# Nanobody swaps against a DjlA N-terminal domain protein

A lone tryptophan sits near the C-terminus of the target, a co-chaperone DjlA N-terminal domain-containing protein from Myxococcia. It belongs to a mostly helical site that mixes phenylalanines and leucines with many acidic side chains.

Target sequence: MINIRRATIFRLRDRLKETGARPSIVVASGDSVLARAGILPPEEAAAVQSIEPVLEMMFLMMAADGTLSEEERVVIRGAVRELTEGFVRSATINAMLTGYEEHLARDGQEARLDSIVATLGDDAPGAESAFILAAAVAFADEKIEDAENELLDTFAEKAGISEERANQLLDELEQDWKTES

Starting nanobody: QVQLQESGGGLVQAGGSLRLSCAASGHTILTRIMGWFRQAPGKEREFVGAITRYDGRTSYADSVKDRFTISRDNAKNTVYLEMNNLKPEDTAVYYCAAMNFLFDDWDDEDLYNYWGQGTQVTVSS

Folding the sequences together gives this model.
Amino acid sequence: MINIRRATIFRLRDRLKETGARPSIVVASGDSVLARAGILPPEEAAAVQSIEPVLEMMFLMMAADGTLSEEERVVIRGAVRELTEGFVRSATINAMLTGYEEHLARDGQEARLDSIVATLGDDAPGAESAFILAAAVAFADEKIEDAENELLDTFAEKAGISEERANQLLDELEQDWKTES
Amino acid sequence: QVQLQESGGGLVQAGGSLRLSCAASGHTILTRIMGWFRQAPGKEREFVGAITRYDGRTSYADSVKDRFTISRDNAKNTVYLEMNNLKPEDTAVYYCAAMNFLFDDWDDEDLYNYWGQGTQVTVSS
Repeated sequence: MINIRRATIFRLRDRLKETGARPSIVVASGDSVLARAGILPPEEAAAVQSIEPVLEMMFLMMAADGTLSEEERVVIRGAVRELTEGFVRSATINAMLTGYEEHLARDGQEARLDSIVATLGDDAPGAESAFILAAAVAFADEKIEDAENELLDTFAEKAGISEERANQLLDELEQDWKTES
Repeated sequence: QVQLQESGGGLVQAGGSLRLSCAASGHTILTRIMGWFRQAPGKEREFVGAITRYDGRTSYADSVKDRFTISRDNAKNTVYLEMNNLKPEDTAVYYCAAMNFLFDDWDDEDLYNYWGQGTQVTVSS
């Protein structure tokens, strides 16, 4: 049973607000995971842009073997709705997750990880948010330890998160777990 | 993916010293705790001690406290168990283990995700 602590979610939400606005471009590409979601209201589009690379990273952590269970989809939808204060509809989240499954099957995990890192660019708060959320998934999920360890380590290396900084972030995550018990 | 390799075991006289090593390989970013366990013939496996990967905090079983020291070399991704004033009752197979995340129960073997194959330590009278 996957349980991400609310203190962790609130900390991630604060970090995402520090990211600053990426250009809010309505996604029109046929390769976009949002192709099935149609035209998004401006507030939803902005929320999607802020969460998208973090959400794909969360997806990769949960779907290491290729697909998501409905239980896992419920966890992701709950986390995204909390992170975006409800501005991203469940239908939009489902369309994104389906797109991530298709892209993973097409491109493989390393290519999707490279895409996430490229989208984040020099956005250190965004990269740290992706790292923390991915680690929170690993912390809550007792089943996929080797694959999660490899994926998270590779992400940190590609995103330029030092070992020292990664350990600080993991310390924060573990403290959040203790304070809600 | 994470693999642990113990070395340094052998035969030693009582009162002597021995240093075990555990080299970790693979992706270890989540492996926050490295521990040592041992199993004597006919007995249950028991906790010896553990160290946190990043900041070097340690915990030891009472039976080895003040005689055993755990240290680590971050550059080599290696943990050491220095055993001093060895006694015949320290004879056992010694296992290195690693725990993902920093749970509080360092002596609970069920929390350790990765295990080495063990190295024999024999202490003669």

All complexes here are modeled, and every binding outcome is a prediction rather than a measurement. Numbering runs sequentially along each chain and follows no antibody scheme.

At the start, the binder's CDR1 lays Ile29 against target Phe131 and Leu30 against target Leu152 and Leu170, while Arg32 pairs with target Asp171 and Glu174. CDR2 contributes Tyr54, and CDR3 brings Phe101 and Phe103 to target Phe139. Each mutant is compared with the parent sequence, the best design up to that point, and its swaps carry forward only if it improves on that parent.

## Mutant 1: I29Y/Y54R

When you put I29Y/Y54R into the binder, predicted affinity falls sharply. In the parent sequence, Ile29 fits among target Phe131, Asp153 and Ala166, and Tyr54 rests on target Glu164 and Asn167. The mutant has no reliable pose. Tyrosine may be too bulky for position 29, but its effect cannot be separated from the arginine's.

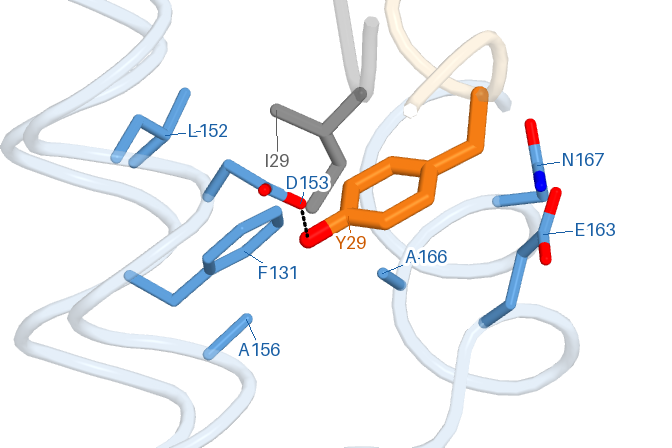
I29Y beside target Phe131, Asp153 and Ala166, with the old side chain gray, the new one orange and target residues blue. These views use one predicted model apiece and draw its polar contacts as dashes; the text follows the consensus of the predictions, so the two can differ.

## Mutant 2: I29E/L30N/Y114N

I29E/L30N/Y114N is a large predicted loss for binding. Two hydrophobic CDR1 residues turn polar, and CDR3 gives up the tyrosine that hydrogen-bonds to target Asp146. The new contacts are uncertain, but glutamate would plausibly repel target Asp153, and asparagine is a poor partner for the target's leucines.

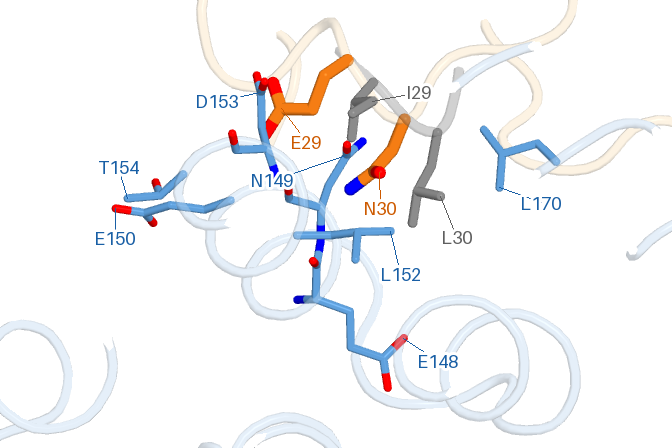
I29E and L30N laid onto the earlier pose, near target Leu152, Asp153 and Leu170.

## Mutant 3: R32Y/D104F

If the binder is given R32Y/D104F, it will likely bind the target far worse. Neutral rings cannot replace the salt bridges from binder Arg32 to target Asp171 and Glu174, or from binder Asp104 to target Lys178. Lost charge pairing is a reasonable explanation, though the model settles on no dependable placement.

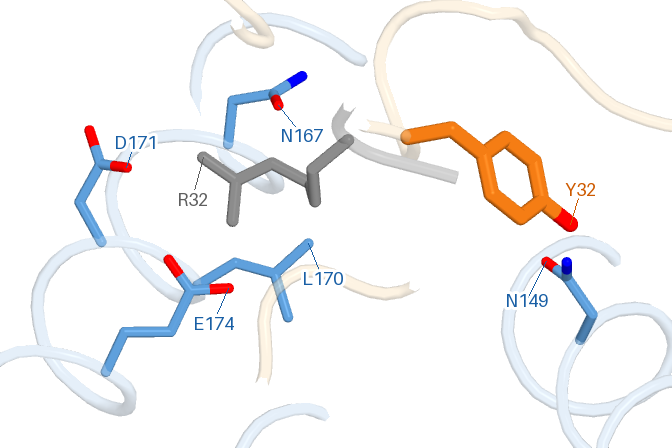
R32Y laid onto the earlier pose, near target Asp171 and Glu174.

## Mutant 4: H27N/F101L

With H27N/F101L in the binder, computed affinity falls. The parent's His27, in CDR1, lies against target Glu150 and hydrogen-bonds to target Asp153, while its Phe101 contacts target Ala138, Phe139 and Glu174. Both replacements are smaller, but without a trustworthy pose neither can be singled out.

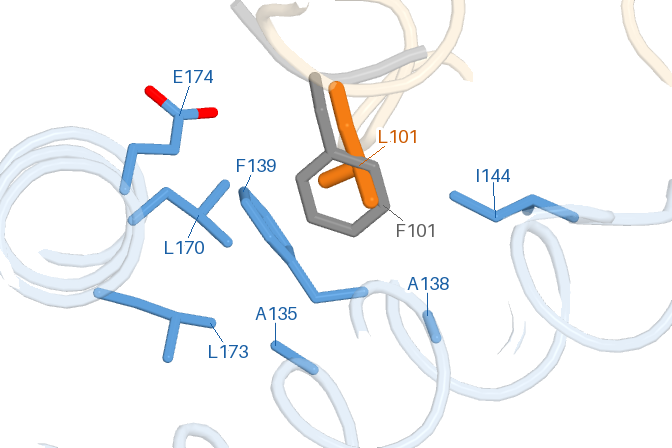
F101L with target Ala138, Phe139 and Glu174.

## Mutant 5: R53I/D104I

R53I/D104I is a loss for modeled binding. Binder Arg53 has no consistent partner in the parent sequence, whereas Asp104 pairs with target Lys178. Both mutants lacking this aspartate fare badly, which suggests the pair is useful, but each carries a second swap and neither docks convincingly.

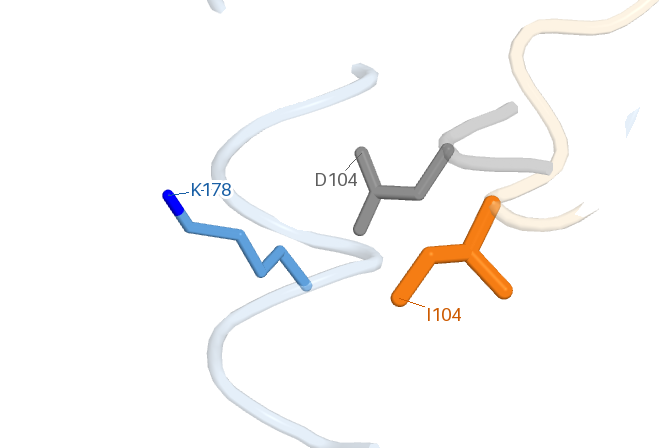
D104I beside target Lys178.

## Mutant 6: R53K/Y54F

Given R53K/Y54F, the binder will likely bind about as well as before. In CDR2, Lys53 gains a salt bridge to target Glu163, while Phe54 keeps the contact with target Asn167 and loses the one with Glu164. These changes may offset each other or simply matter little. The parent sequence stays.

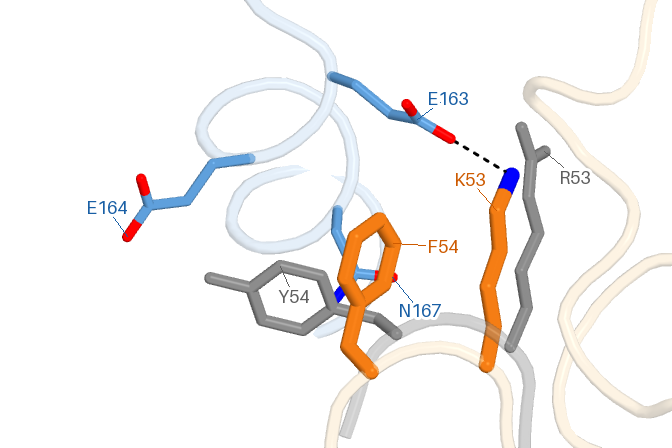
R53K and Y54F with target Glu163, Glu164 and Asn167.

## Mutant 7: L102F/F103G

When you put L102F/F103G into CDR3, predicted affinity rises. Binder Leu102 offers only a backbone hydrogen bond to target Glu174, whereas Phe102 nestles against target Phe139, Glu174 and Trp177. Gly103 gives up the old ring's contact with target Phe139, which binder Leu30 and Arg32 now also reach.

Moving the ring one position along seems to suit the target's aromatic patch, perhaps with glycine letting the loop adjust. The gain comes despite some lost contacts, including Arg32's salt bridge to target Glu174. Both swaps carry forward.

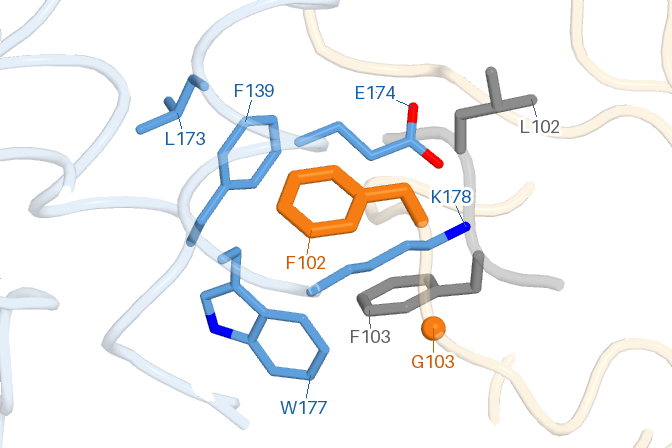
L102F and F103G with target Phe139, Glu174 and Trp177.

## Mutant 8: L30I/T31I/F102T

L30I/T31I/F102T is a heavy loss for predicted binding. In the new parent sequence, Leu30 touches target Phe139, Ile144 and Leu152, and Thr31 hydrogen-bonds to target Asn149. Threonine at binder position 102 probably cannot span the aromatic patch as phenylalanine does. The CDR1 swaps may contribute too, and the pose is too uncertain to tell.

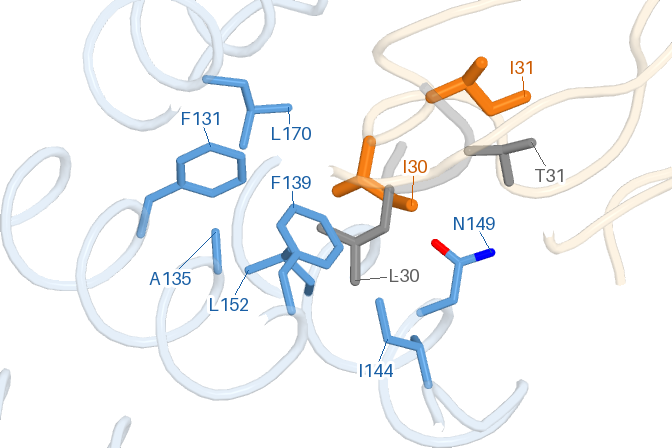
L30I and T31I with target Phe139, Ile144, Asn149 and Leu152.

## Mutant 9: T31F/F101W

If the binder is given T31F/F101W, it is expected to bind worse. Its Phe31 only grazes target Asn149, where threonine makes a hydrogen bond, and its Gln1 stops packing against target Asp146. Binder Trp101 reaches target Phe139 as well as Trp177, so extra aromatic contact does not guarantee a gain. The larger rings may be hard to accommodate.

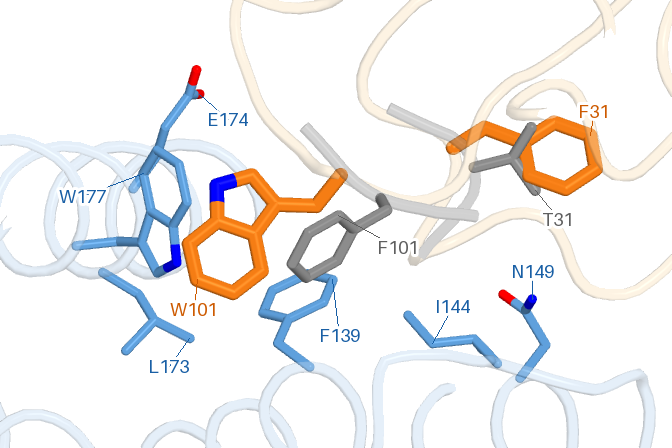
T31F and F101W with target Phe139, Asn149 and Trp177.

## Mutant 10: L30S/Y114K

Putting L30S/Y114K into the binder lowers modeled affinity, and the pose shifts. Binder Ser30 leaves the hydrophobic cluster for target Glu163 and Asn167, and Lys114 scarcely meets target Asp146 despite its complementary charge. New hydrogen bonds form elsewhere, but binder Ile29 loses target Phe131 and His27 loses its hydrogen bond to target Asp153. This suggests that Leu30 helps hold CDR1 in register.

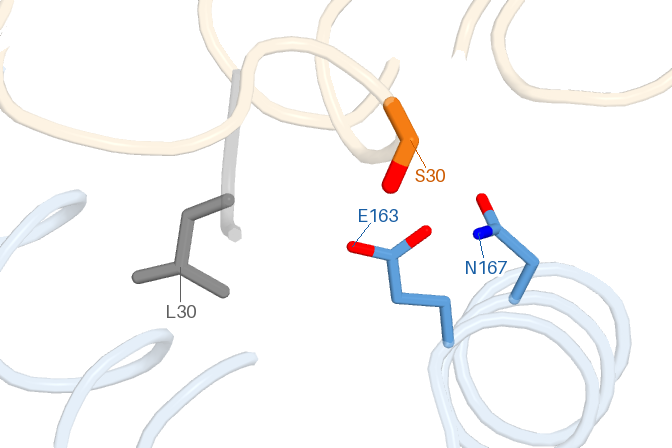
L30S near target Glu163 and Asn167, with the old binder laid onto the new pose.

## Mutant 11: I29F/T31K/Y114S

I29F/T31K/Y114S is a computed loss for binding. Binder Phe29 trades target Phe131 and Leu152 for Ala156, Glu163 and Ala166, as though the ring cannot fit where isoleucine sits. Binder Lys31 gains a salt bridge to target Asp146, but Ser114 loses the tyrosine's hold on that same residue.

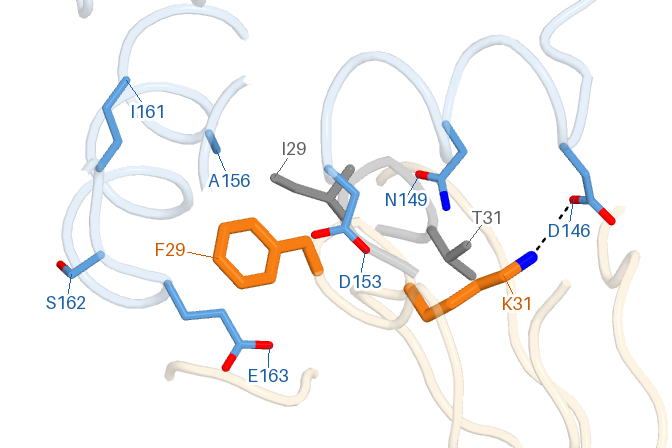
I29F and T31K with target Asp146, Asp153, Ala156 and Glu163.

## Mutant 12: T31I/T52K/Y54S

Given T31I/T52K/Y54S, the binder is predicted to bind better. In CDR2, Lys52 replaces a threonine that has no steady partner and forms a salt bridge with target Glu174, although it also approaches the like-charged target Lys178. Ser54 stays against target Asn167 and adds a hydrogen bond to Asp171. Binder Arg32 regains its bridge to target Glu174.

Binder Ile31 makes no lasting contact, and positions 29 to 31 lose their hydrogen bonds to target Asn149. Better pairing with the acidic helix plausibly outweighs that cost. All three swaps enter the parent sequence.

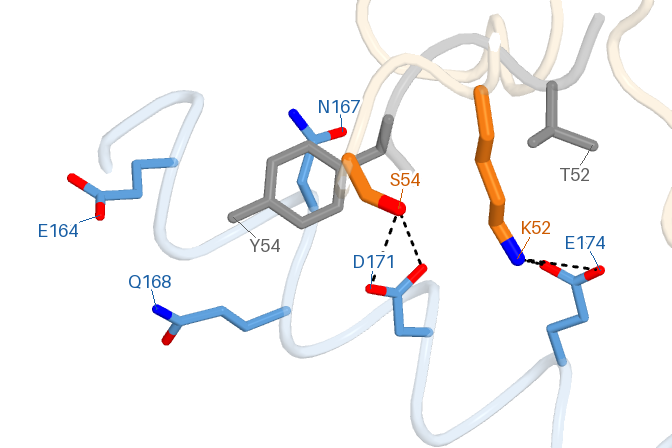
T52K and Y54S with target Asn167, Asp171 and Glu174.

## Mutant 13: R32K/S54L/F102Y

When you put R32K/S54L/F102Y into the binder, predicted affinity drops steeply, and no credible pose emerges. Lysine keeps the charge but lacks arginine's broad guanidinium group, which may be needed to bridge target Asp171 and Glu174 together. Leucine removes the hydroxyl of binder Ser54, while tyrosine adds one to a ring that sits against target Phe139, Leu173 and Trp177. Any of the three could be responsible.

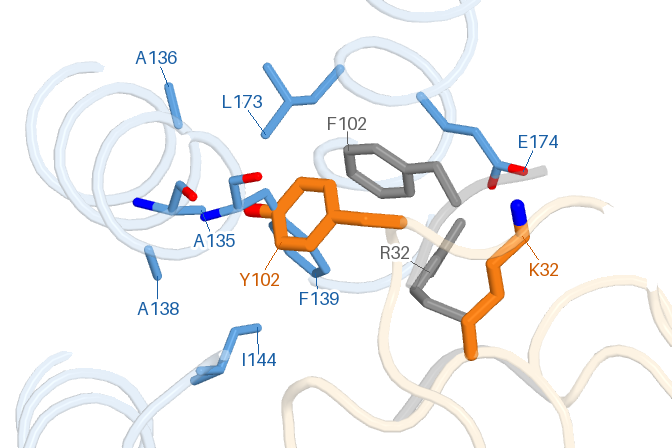
R32K and F102Y laid onto the earlier pose, near target Phe139, Leu173 and Glu174.

## Mutant 14: H27K/K52R/S54N

H27K/K52R/S54N is a large loss for modeled binding. Binder Lys27 hydrogen-bonds to target Thr154 instead of Asp153, and Asn54 bonds to the backbone of target Asn167 instead of to Asp171. Binder Arg52 keeps the bridge to target Glu174. Losing two bonds to carboxylates may matter, but these modest changes do not explain so large a drop.

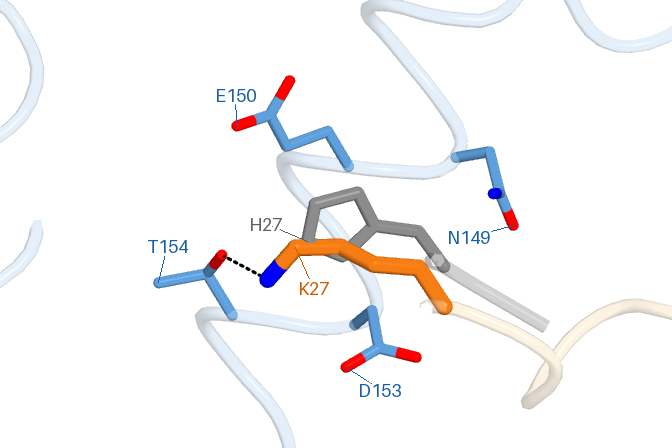
H27K with target Asn149, Glu150, Asp153 and Thr154.

## Mutant 15: I33V/F101L

If the binder is given I33V/F101L, it is expected to bind better. Its Phe101 by now only brushes target Phe139 and Glu142, whereas Leu101 settles against Glu142 in a target loop. Binder position 33 makes no steady contact before or after, and Lys52 is no longer close to target Lys178. A closer fit and less repulsion may explain the gain, and both swaps are kept.

F101L also appears in mutant 4, a predicted loss, but there it accompanies H27N and replaces a well-engaged ring.

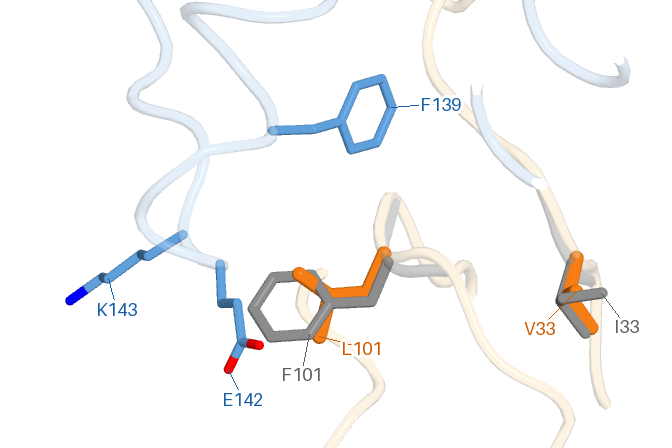
I33V and F101L with target Phe139, Glu142 and Lys143.

## The design with T31I/I33V/T52K/Y54S/F101L/L102F/F103G

Mutant 15, which inherits the swaps of mutants 7 and 12, is the best design overall. It is predicted to bind far better than the starting nanobody, and its interface is modeled with confidence.

Final sequence: QVQLQESGGGLVQAGGSLRLSCAASGHTILIRVMGWFRQAPGKEREFVGAIKRSDGRTSYADSVKDRFTISRDNAKNTVYLEMNNLKPEDTAVYYCAAMNLFGDDWDDEDLYNYWGQGTQVTVSS

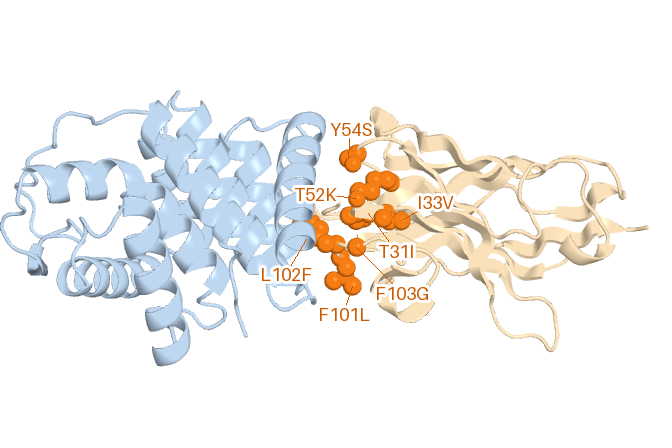
The whole final complex, with the target pale blue, the binder pale orange and side chains that differ from the start as orange spheres.

## What this target wants from a binder

The predictions favor a hydrophobic center with polar partners around it, though every mutant combines swaps, so preferences at single positions are inferences. The binder's center is aliphatic Ile29 against target Phe131, Leu30 among target Phe139, Ile144, Leu152 and Leu170, and aromatic Phe102 against target Phe139, Leu173 and Trp177. Leucine and glycine flank that ring in the best design.

Along the acidic helix, the models favor positive charges and a small hydroxyl: binder Arg32 for target Asp171 and Glu174, Lys52 for target Glu174, and Ser54 for target Asp171. Every improved design also keeps binder His27 for target Asp153, Tyr114 for target Asp146, and Asp104 for target Lys178. Binder position 31 can do without its hydrogen bond, and position 53 appears to accept lysine or arginine.

The predictions disfavor combinations that put rings or an acid at binder position 29, polar residues at 30, or hydrophobic residues at 104. Even conservative swaps such as L30I, R32K and F102Y appear only in mutants with large predicted losses, so chemical similarity is no assurance at the central positions.